Mutating an antibody against ribosome-binding factor A

The starting design is an antibody Fv modelled against a mostly helical surface of ribosome-binding factor A from Thermosipho africanus. All structures and binding outcomes here are computed, not measured.

Target: MRPEYRNKKIEAYIRELIAQAIQKIKEPEFEYLKDYIVISRVLISKDRRFADVFVSVIGNSEQRKKAVELLEKYKGYFRTFVAKNVRLYTAPELRFKEDKGIEESVRINKLLDEIMSKEDENGSDN

Starting design: VH: EVQLVESGGGLVQPGGSLRLSCAASGFTFSKYFMNWVRQAPGKGLEWVGQIRVKLNNYTTHYAESVKGRFTISRDDSKNSLYLQMNSLKTEDTAVYYCARFDLVKFALDYWGQGTTVTVSS VL: DIVMTQTPLSLSVTPGQPASISCKSSQSLTSLAGLIFLNWVLQKPGQSPQRLIYEGSKRFSGVPDRFSGSGSGTDFTLKISRVEAEDVGVYYCMQPYGKMTFGQGTKLEIK

In silico complex, binder last:
Amino acid sequence: MRPEYRNKKIEAYIRELIAQAIQKIKEPEFEYLKDYIVISRVLISKDRRFADVFVSVIGNSEQRKKAVELLEKYKGYFRTFVAKNVRLYTAPELRFKEDKGIEESVRINKLLDEIMSKEDENGSDN
Amino acid sequence: EVQLVESGGGLVQPGGSLRLSCAASGFTFSKYFMNWVRQAPGKGLEWVGQIRVKLNNYTTHYAESVKGRFTISRDDSKNSLYLQMNSLKTEDTAVYYCARFDLVKFALDYWGQGTTVTVSS
Amino acid sequence: DIVMTQTPLSLSVTPGQPASISCKSSQSLTSLAGLIFLNWVLQKPGQSPQRLIYEGSKRFSGVPDRFSGSGSGTDFTLKISRVEAEDVGVYYCMQPYGKMTFGQGTKLEIK
């Protein structure tokens, strides 16, 4: 398996694990914010020492900055959660970053439009 | 510029019903959690409940003292928050405030001027 | 429910002198990340409550710097370095996590 293909699988899995960890964490900050935080993508470094975790929110840029600050304060918890579930010799250090990209802004606006139009859970399975 | 104005208070007998309104202006009402807080005569502040936003399916939370009797709702198209109070008791006598919750500061940052509810025989 | 206990319940202060108000919570209001879920609210005579302090020590915009909050865990303090006539009112600590709860209030008066 080519290294770049294996890295994309690991990146996708780490993204899913962090999203799960956000839903499980019992800290007060996450009571209000967990449903607003979106982990858009993960980029692992060539040497697998670092994982850049890109964060957006269903909300404005001030809320996105707050979410990144929050996640950085808990990065040890998230690294431990990843380490327990990913079979690597060493779990990467996590670096949470704002996702300021145009593609993510469009995706967030699309998600907001879908939520605003629903009466129940029968929306699309994007 | 943020303004919250409560209305609908009055005198009602025990067992009766009353609906309070809170008109909001000067901010994007639909993006904020809203709360009701009350203050009995000569007493301190007591949280009544919270309603969240459309993203949270308008989920509500209540103090145990009012659960099952009070219902919080909102109409984002009218920038309005409501409190439906049923099966009123004398201990529900209070000034009722609406208050905005700031998700960045985790605080009730703006309060209305209050509306008075009196439950008396 | 988290019980918030304030002391004293009443305080009479000569203008220009300091004031100190204590608030104790029945459980820690400090998250594992060190975020403090403790707010202070002021209700002036005949007025609705107004914001004062968030995150234990941070002043809202427009709050004079003579107000300072401190503490962590279960023990918190609001200090006014030099009390002025406009500071008269009832001060409440409160926690905004889950089911919000308030302290009993501390009435500050001028001698």

The prefixes H: and L: mark the heavy and light chains, each numbered sequentially, and unprefixed residues belong to the target. CDR-H3 lies against Tyr32, Leu33 and Tyr36, while CDR-L1 meets Glu27, Pro28, Glu29 and Tyr74. Each mutant is made from the baseline, the best design so far, and its mutations are carried forward only where stated.

Mutant 1 changes L:alanine 33 to glutamine. The alanine touches Lys73 and Tyr74, and its backbone hydrogen-bonds to Tyr74. Is this version a better binder?

Result: No, it is predicted to be far poorer. No reliable pose emerges, but glutamine may be too long for this spot.

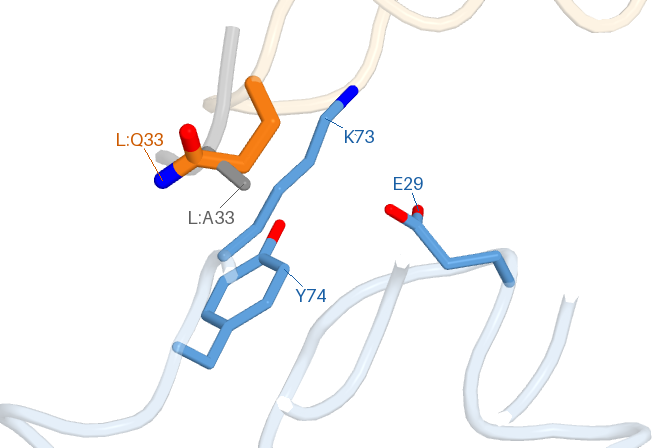
L:alanine 33 to glutamine is shown with Glu29, Lys73 and Tyr74 (old side chain gray, new orange, target blue). These views use one predicted model apiece and draw its polar contacts as dashes; the text goes by what most predictions agree on, which may be fewer bonds.

Mutant 2 changes L:serine 31 to aspartate and L:leucine 32 to tyrosine. The serine touches Pro28 and hydrogen-bonds to Glu29 and Tyr74; the leucine meets Glu27. Does it hold the target more tightly?

Result: Seemingly not; its predicted grip loosens sharply. Its placement is uncertain, though aspartate could repel Glu29.

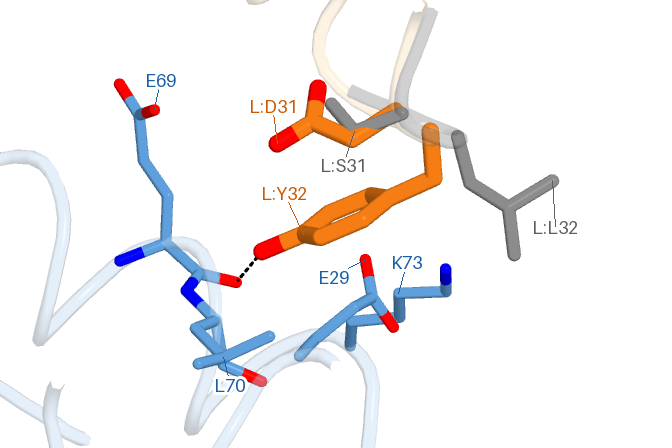
L:serine 31 to aspartate and L:leucine 32 to tyrosine appear with Glu29 and Lys73, the old binder overlaid on the new pose.

Mutant 3 changes L:serine 31 to asparagine and L:tyrosine 97 to valine. The tyrosine, in CDR-L3, rests against Pro28 and Glu31. Will the binder engage more strongly?

Result: No, far less strongly in the prediction. Without a trustworthy pose, contacts cannot explain the loss.

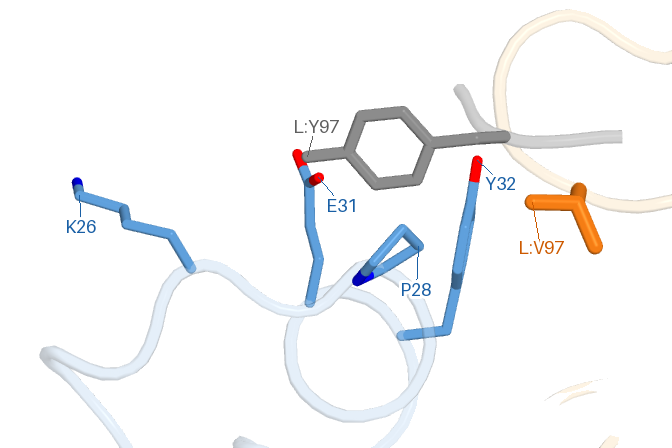
L:tyrosine 97 to valine is shown with Pro28, Glu31 and Tyr32.

Mutant 4 changes L:serine 31 to glutamine, L:phenylalanine 37 to tryptophan and L:glycine 98 to valine. The phenylalanine touches Pro28 and Glu29, and the glycine backbone hydrogen-bonds to Tyr32. Does this weaken the interaction?

Result: Yes, the modelled interaction weakens greatly. The pose is unresolved; three larger residues may crowd the interface.

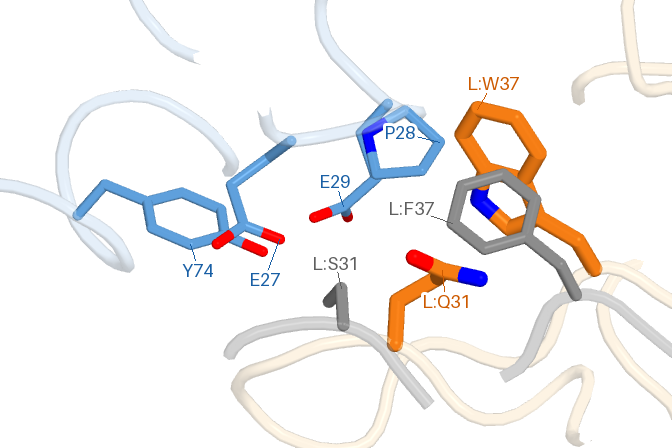
L:serine 31 to glutamine and L:phenylalanine 37 to tryptophan appear with Pro28, Glu29 and Tyr74.

Mutant 5 changes L:alanine 33 to tyrosine, beside Lys73 and Tyr74. Does this undermine what the baseline does well?

Result: Yes, it severely undermines predicted binding. The new contacts are uncertain, but the ring, like glutamine, probably lacks room.

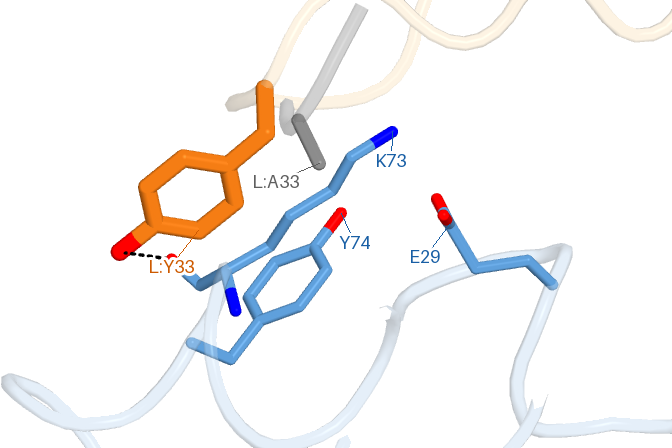
L:alanine 33 to tyrosine is shown with Glu29, Lys73 and Tyr74.

Mutant 6 changes L:leucine 32 to isoleucine. The leucine lies against Glu27 and makes a backbone hydrogen bond to it. Is this a better binder?

Result: No, the two are predicted to be on par. Isoleucine keeps both interactions, suggesting that side-chain branching matters little here.

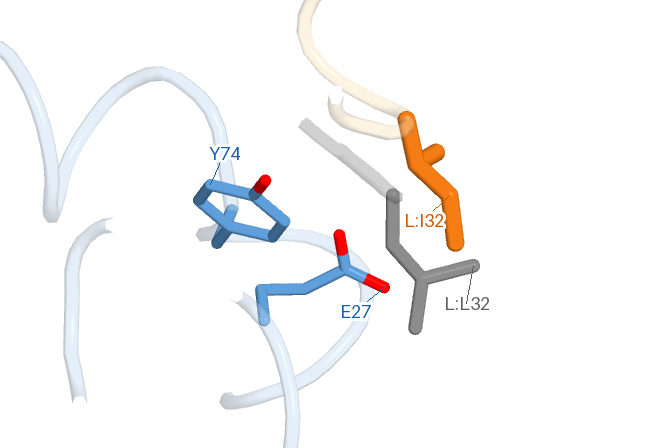
L:leucine 32 to isoleucine appears with Glu27 and Tyr74.

Mutant 7 changes H:leucine 103 to asparagine and L:tyrosine 97 to valine. The leucine nestles among Tyr32, Leu33 and Tyr36; the tyrosine meets Pro28 and Glu31. Does it hold on more tightly?

Result: Seemingly not; its computed grip loosens. The pose is doubtful. Polar asparagine may suit that hydrophobic patch poorly, but either mutation could be responsible.

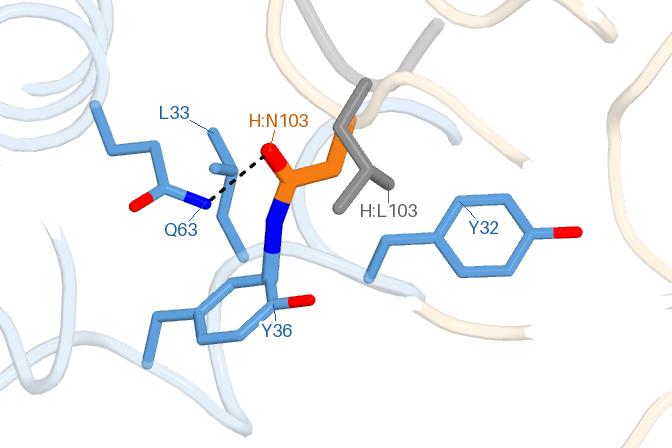
H:leucine 103 to asparagine is shown with Tyr32, Leu33 and Tyr36.

Mutant 8 changes H:lysine 54 to leucine, H:phenylalanine 106 to asparagine and L:alanine 33 to tyrosine. The lysine hydrogen-bonds to the Met116 backbone, and the phenylalanine touches Glu29, Tyr32 and Leu33. Will the binder engage more strongly?

Result: No, it is expected to engage far less strongly. It cannot be placed reliably, and L:Tyr33, harmful alone, could account for the loss.

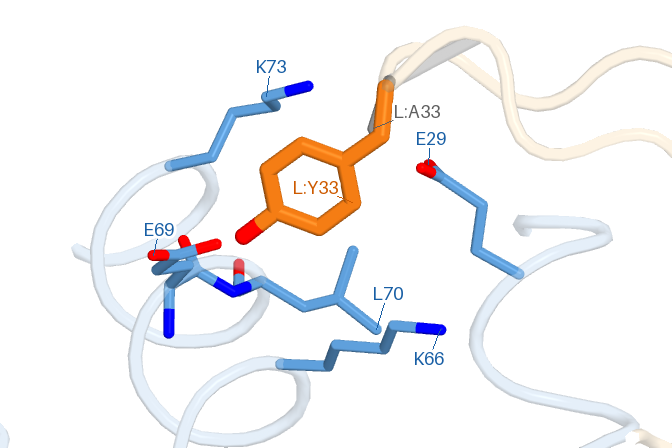
L:alanine 33 to tyrosine appears with Glu29, Leu70 and Lys73, the old binder overlaid on the new pose.

Mutant 9 changes only H:phenylalanine 106 to leucine, against Glu29, Tyr32 and Leu33. Does this weaken the interaction?

Result: Yes, the predicted interaction is much weaker. No dependable pose results, but being hydrophobic seems insufficient here; the broad, flat ring may be needed.

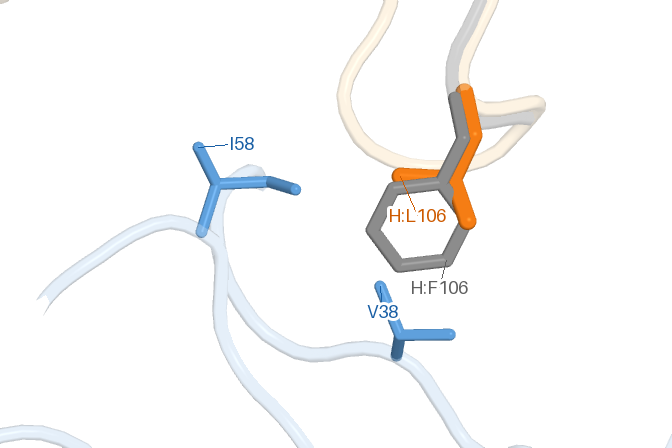
H:phenylalanine 106 to leucine appears with Val38 and Ile58, the old binder overlaid on the new pose.

Mutant 10 changes only L:serine 31 to asparagine, replacing the hydrogen-bond partner of Glu29 and Tyr74. Does this undermine the baseline?

Result: Yes, modelled binding suffers heavily. The geometry is unclear, but a bulkier amide may be unable to reproduce the small hydroxyl's bonds. This mutation alone could explain mutant 3.

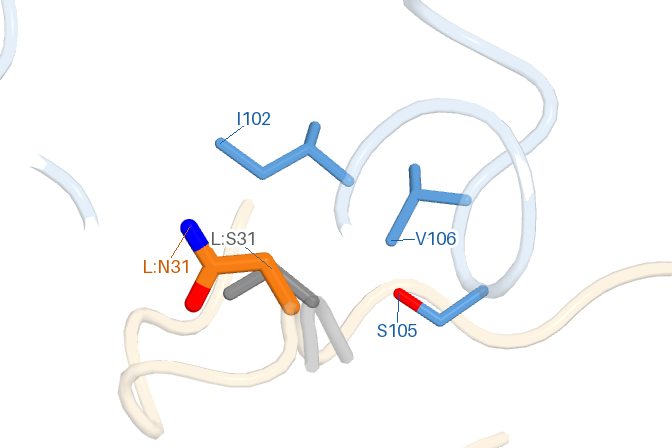
L:serine 31 to asparagine appears with Ile102, Ser105 and Val106, the old binder overlaid on the new pose.

Mutant 11 changes H:valine 53 to alanine. This CDR-H2 valine only grazes Tyr36. Is this a better binder?

Result: No, it is a poorer one in the prediction, with an uncertain pose. So marginal a contact does not explain the loss; valine may support the loop's shape.

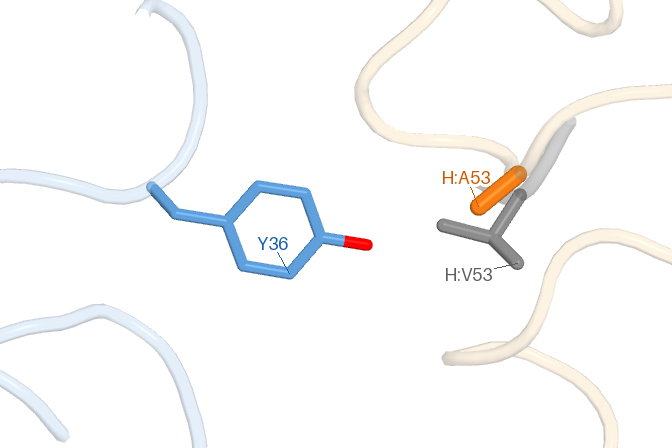
H:valine 53 to alanine is shown with Tyr36.

Mutant 12 changes H:leucine 103 to phenylalanine and L:leucine 32 to asparagine. The first leucine touches Tyr32, Leu33 and Tyr36, the second Glu27. Does it hold on more tightly?

Result: Seemingly yes; predicted binding improves, and both mutations enter the baseline. H:Phe103 trades contact with Tyr32 for Gln63, while L:Asn32 hydrogen-bonds to Glu27. An amide plausibly suits that acidic neighbour, though neither mutation is isolated here.

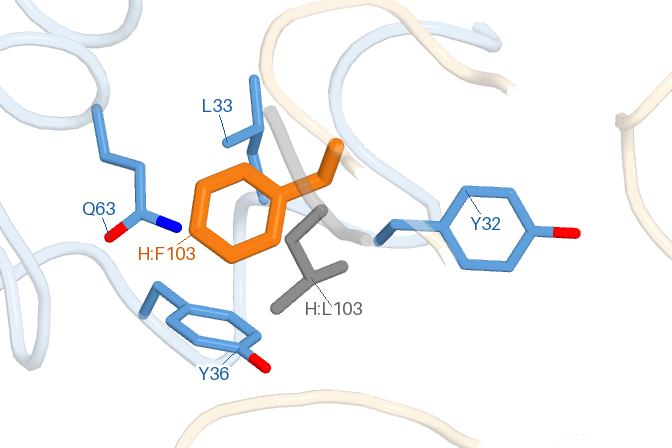
H:leucine 103 to phenylalanine appears with Tyr32, Leu33, Tyr36 and Gln63.

Mutant 13 changes H:lysine 31 to methionine, H:valine 53 to tyrosine and L:alanine 33 to glutamine. The lysine backbone hydrogen-bonds to Tyr36, which the valine brushes, and the alanine still meets Lys73 and Tyr74. Will the binder engage more strongly?

Result: No, far less strongly, as computed. Its contacts are unresolved, but L:Gln33, already damaging alone, is a likely contributor.

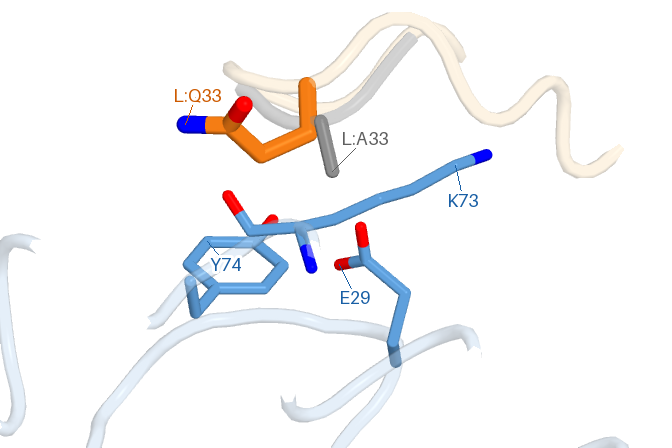
L:alanine 33 to glutamine is shown with Glu29, Lys73 and Tyr74.

Mutant 14 changes H:valine 104 to tyrosine, L:leucine 35 to tyrosine and L:proline 96 to alanine. The valine touches Glu62 and Gln63, the leucine touches Glu29, and the proline backbone hydrogen-bonds to Tyr32. Does this weaken the interaction?

Result: No, the predicted interaction tightens, and all three join the baseline. Those contacts persist, and H:Tyr104 also reaches Lys66. The binder shifts, losing the salt bridge from L:Glu55 to Lys66. Broader aromatic packing may help, but no single mutation can be credited.

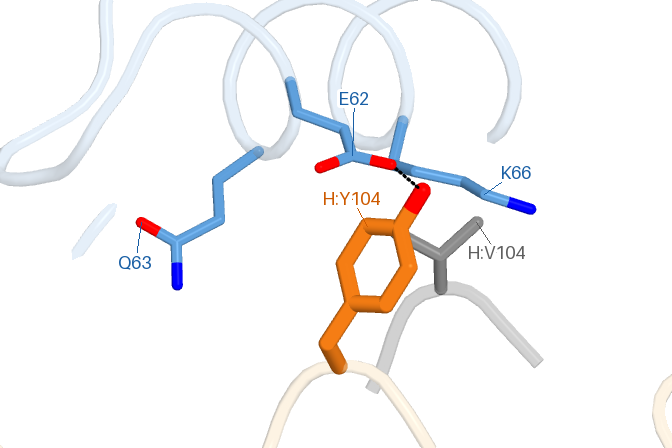
H:valine 104 to tyrosine appears with Glu62, Gln63 and Lys66.

Mutant 15 changes L:alanine 33 to serine, against Lys73 and Tyr74. Does this undermine what the baseline does well?

Result: No, it keeps pace in the prediction. Serine retains both neighbours and adds hydrogen bonding, including to Glu29, without a net gain. It is probably small enough to fit where glutamine and tyrosine do not.

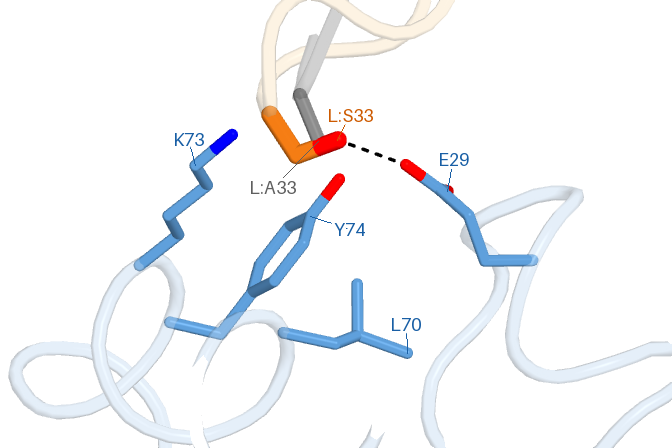
L:alanine 33 to serine is shown with Glu29, Lys73 and Tyr74.

Mutant 16 changes H:asparagine 56 to lysine, H:phenylalanine 101 to leucine and H:phenylalanine 103 to arginine. The asparagine hydrogen-bonds to Asp35, H:Phe101 touches Tyr32, and H:Phe103 meets Leu33, Tyr36 and Gln63. Is this a better binder?

Result: No, its computed binding is on par. In a shifted pose, H:Lys56 forms a salt bridge with Asp35, and H:Leu101 still touches Tyr32. H:Arg103 lies along Tyr32, Leu33 and Tyr36 and pairs with Asp125. Repulsion between H:Lys56 and Lys34, plus packing lost elsewhere, may cancel these gains.

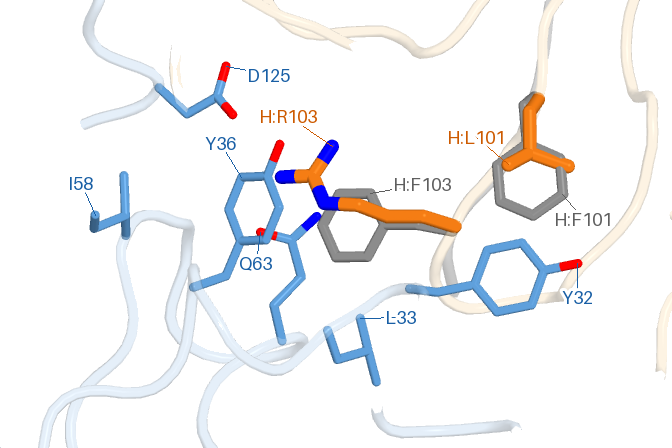
H:phenylalanine 103 to arginine and H:phenylalanine 101 to leucine appear with Tyr32, Tyr36 and Asp125.

Mutant 17 changes H:phenylalanine 103 to leucine, restoring the starting residue where the ring touches Leu33, Tyr36 and Gln63. Does it hold on more tightly?

Result: Seemingly yes; the modelled grip tightens, and the mutation is kept. Leucine regains Tyr32 in place of Gln63, H:Asn56 hydrogen-bonds to Tyr36, and H:Tyr104 reaches Leu33. The gain in mutant 12 may therefore stem from L:Asn32, or leucine may simply fit better beside H:Tyr104.

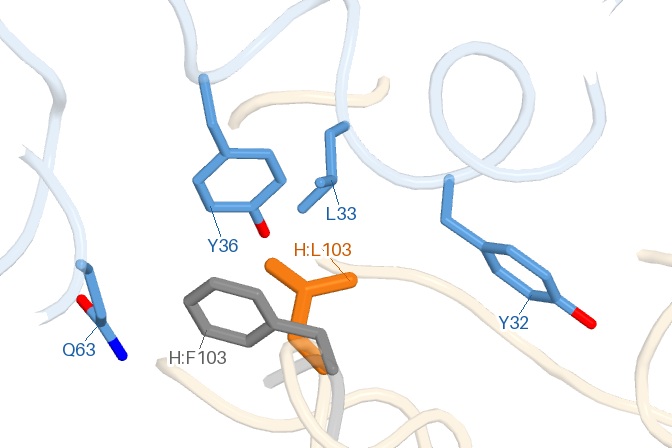
H:phenylalanine 103 to leucine is shown with Tyr32, Leu33, Tyr36 and Gln63.

Mutant 17 is the best design overall, predicted to bind far better than the start, with moderate confidence in its interface. It carries H:valine 104 to tyrosine, L:leucine 32 to asparagine, L:leucine 35 to tyrosine and L:proline 96 to alanine.

Final design: VH: EVQLVESGGGLVQPGGSLRLSCAASGFTFSKYFMNWVRQAPGKGLEWVGQIRVKLNNYTTHYAESVKGRFTISRDDSKNSLYLQMNSLKTEDTAVYYCARFDLYKFALDYWGQGTTVTVSS VL: DIVMTQTPLSLSVTPGQPASISCKSSQSLTSNAGYIFLNWVLQKPGQSPQRLIYEGSKRFSGVPDRFSGSGSGTDFTLKISRVEAEDVGVYYCMQAYGKMTFGQGTKLEIK

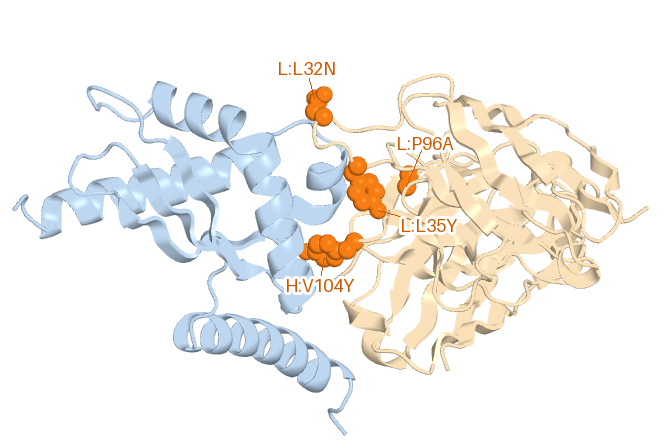
The final complex shows the target in pale blue, the binder in pale orange and the changed side chains as orange spheres.

Against this target, the predictions favor hydrophobic CDR-H3 contacts over Tyr32, Leu33 and Tyr36, with phenylalanine at H:106 and, in the final setting, leucine at H:103. Near Glu29 and Tyr74 they favor small CDR-L1 residues: serine at L:31, and alanine or serine at L:33. Asparagine at L:32 facing Glu27 and tyrosine at H:104 facing Gln63 and Lys66 belong to favored combinations, as do L:Tyr35 and L:Ala96, though none is tested alone. The changes to avoid are enlarging L:Ser31, placing bulk at L:33, removing the ring at H:106 and trimming H:Val53. Extra hydrogen bonds and salt bridges do not by themselves ensure better predicted binding.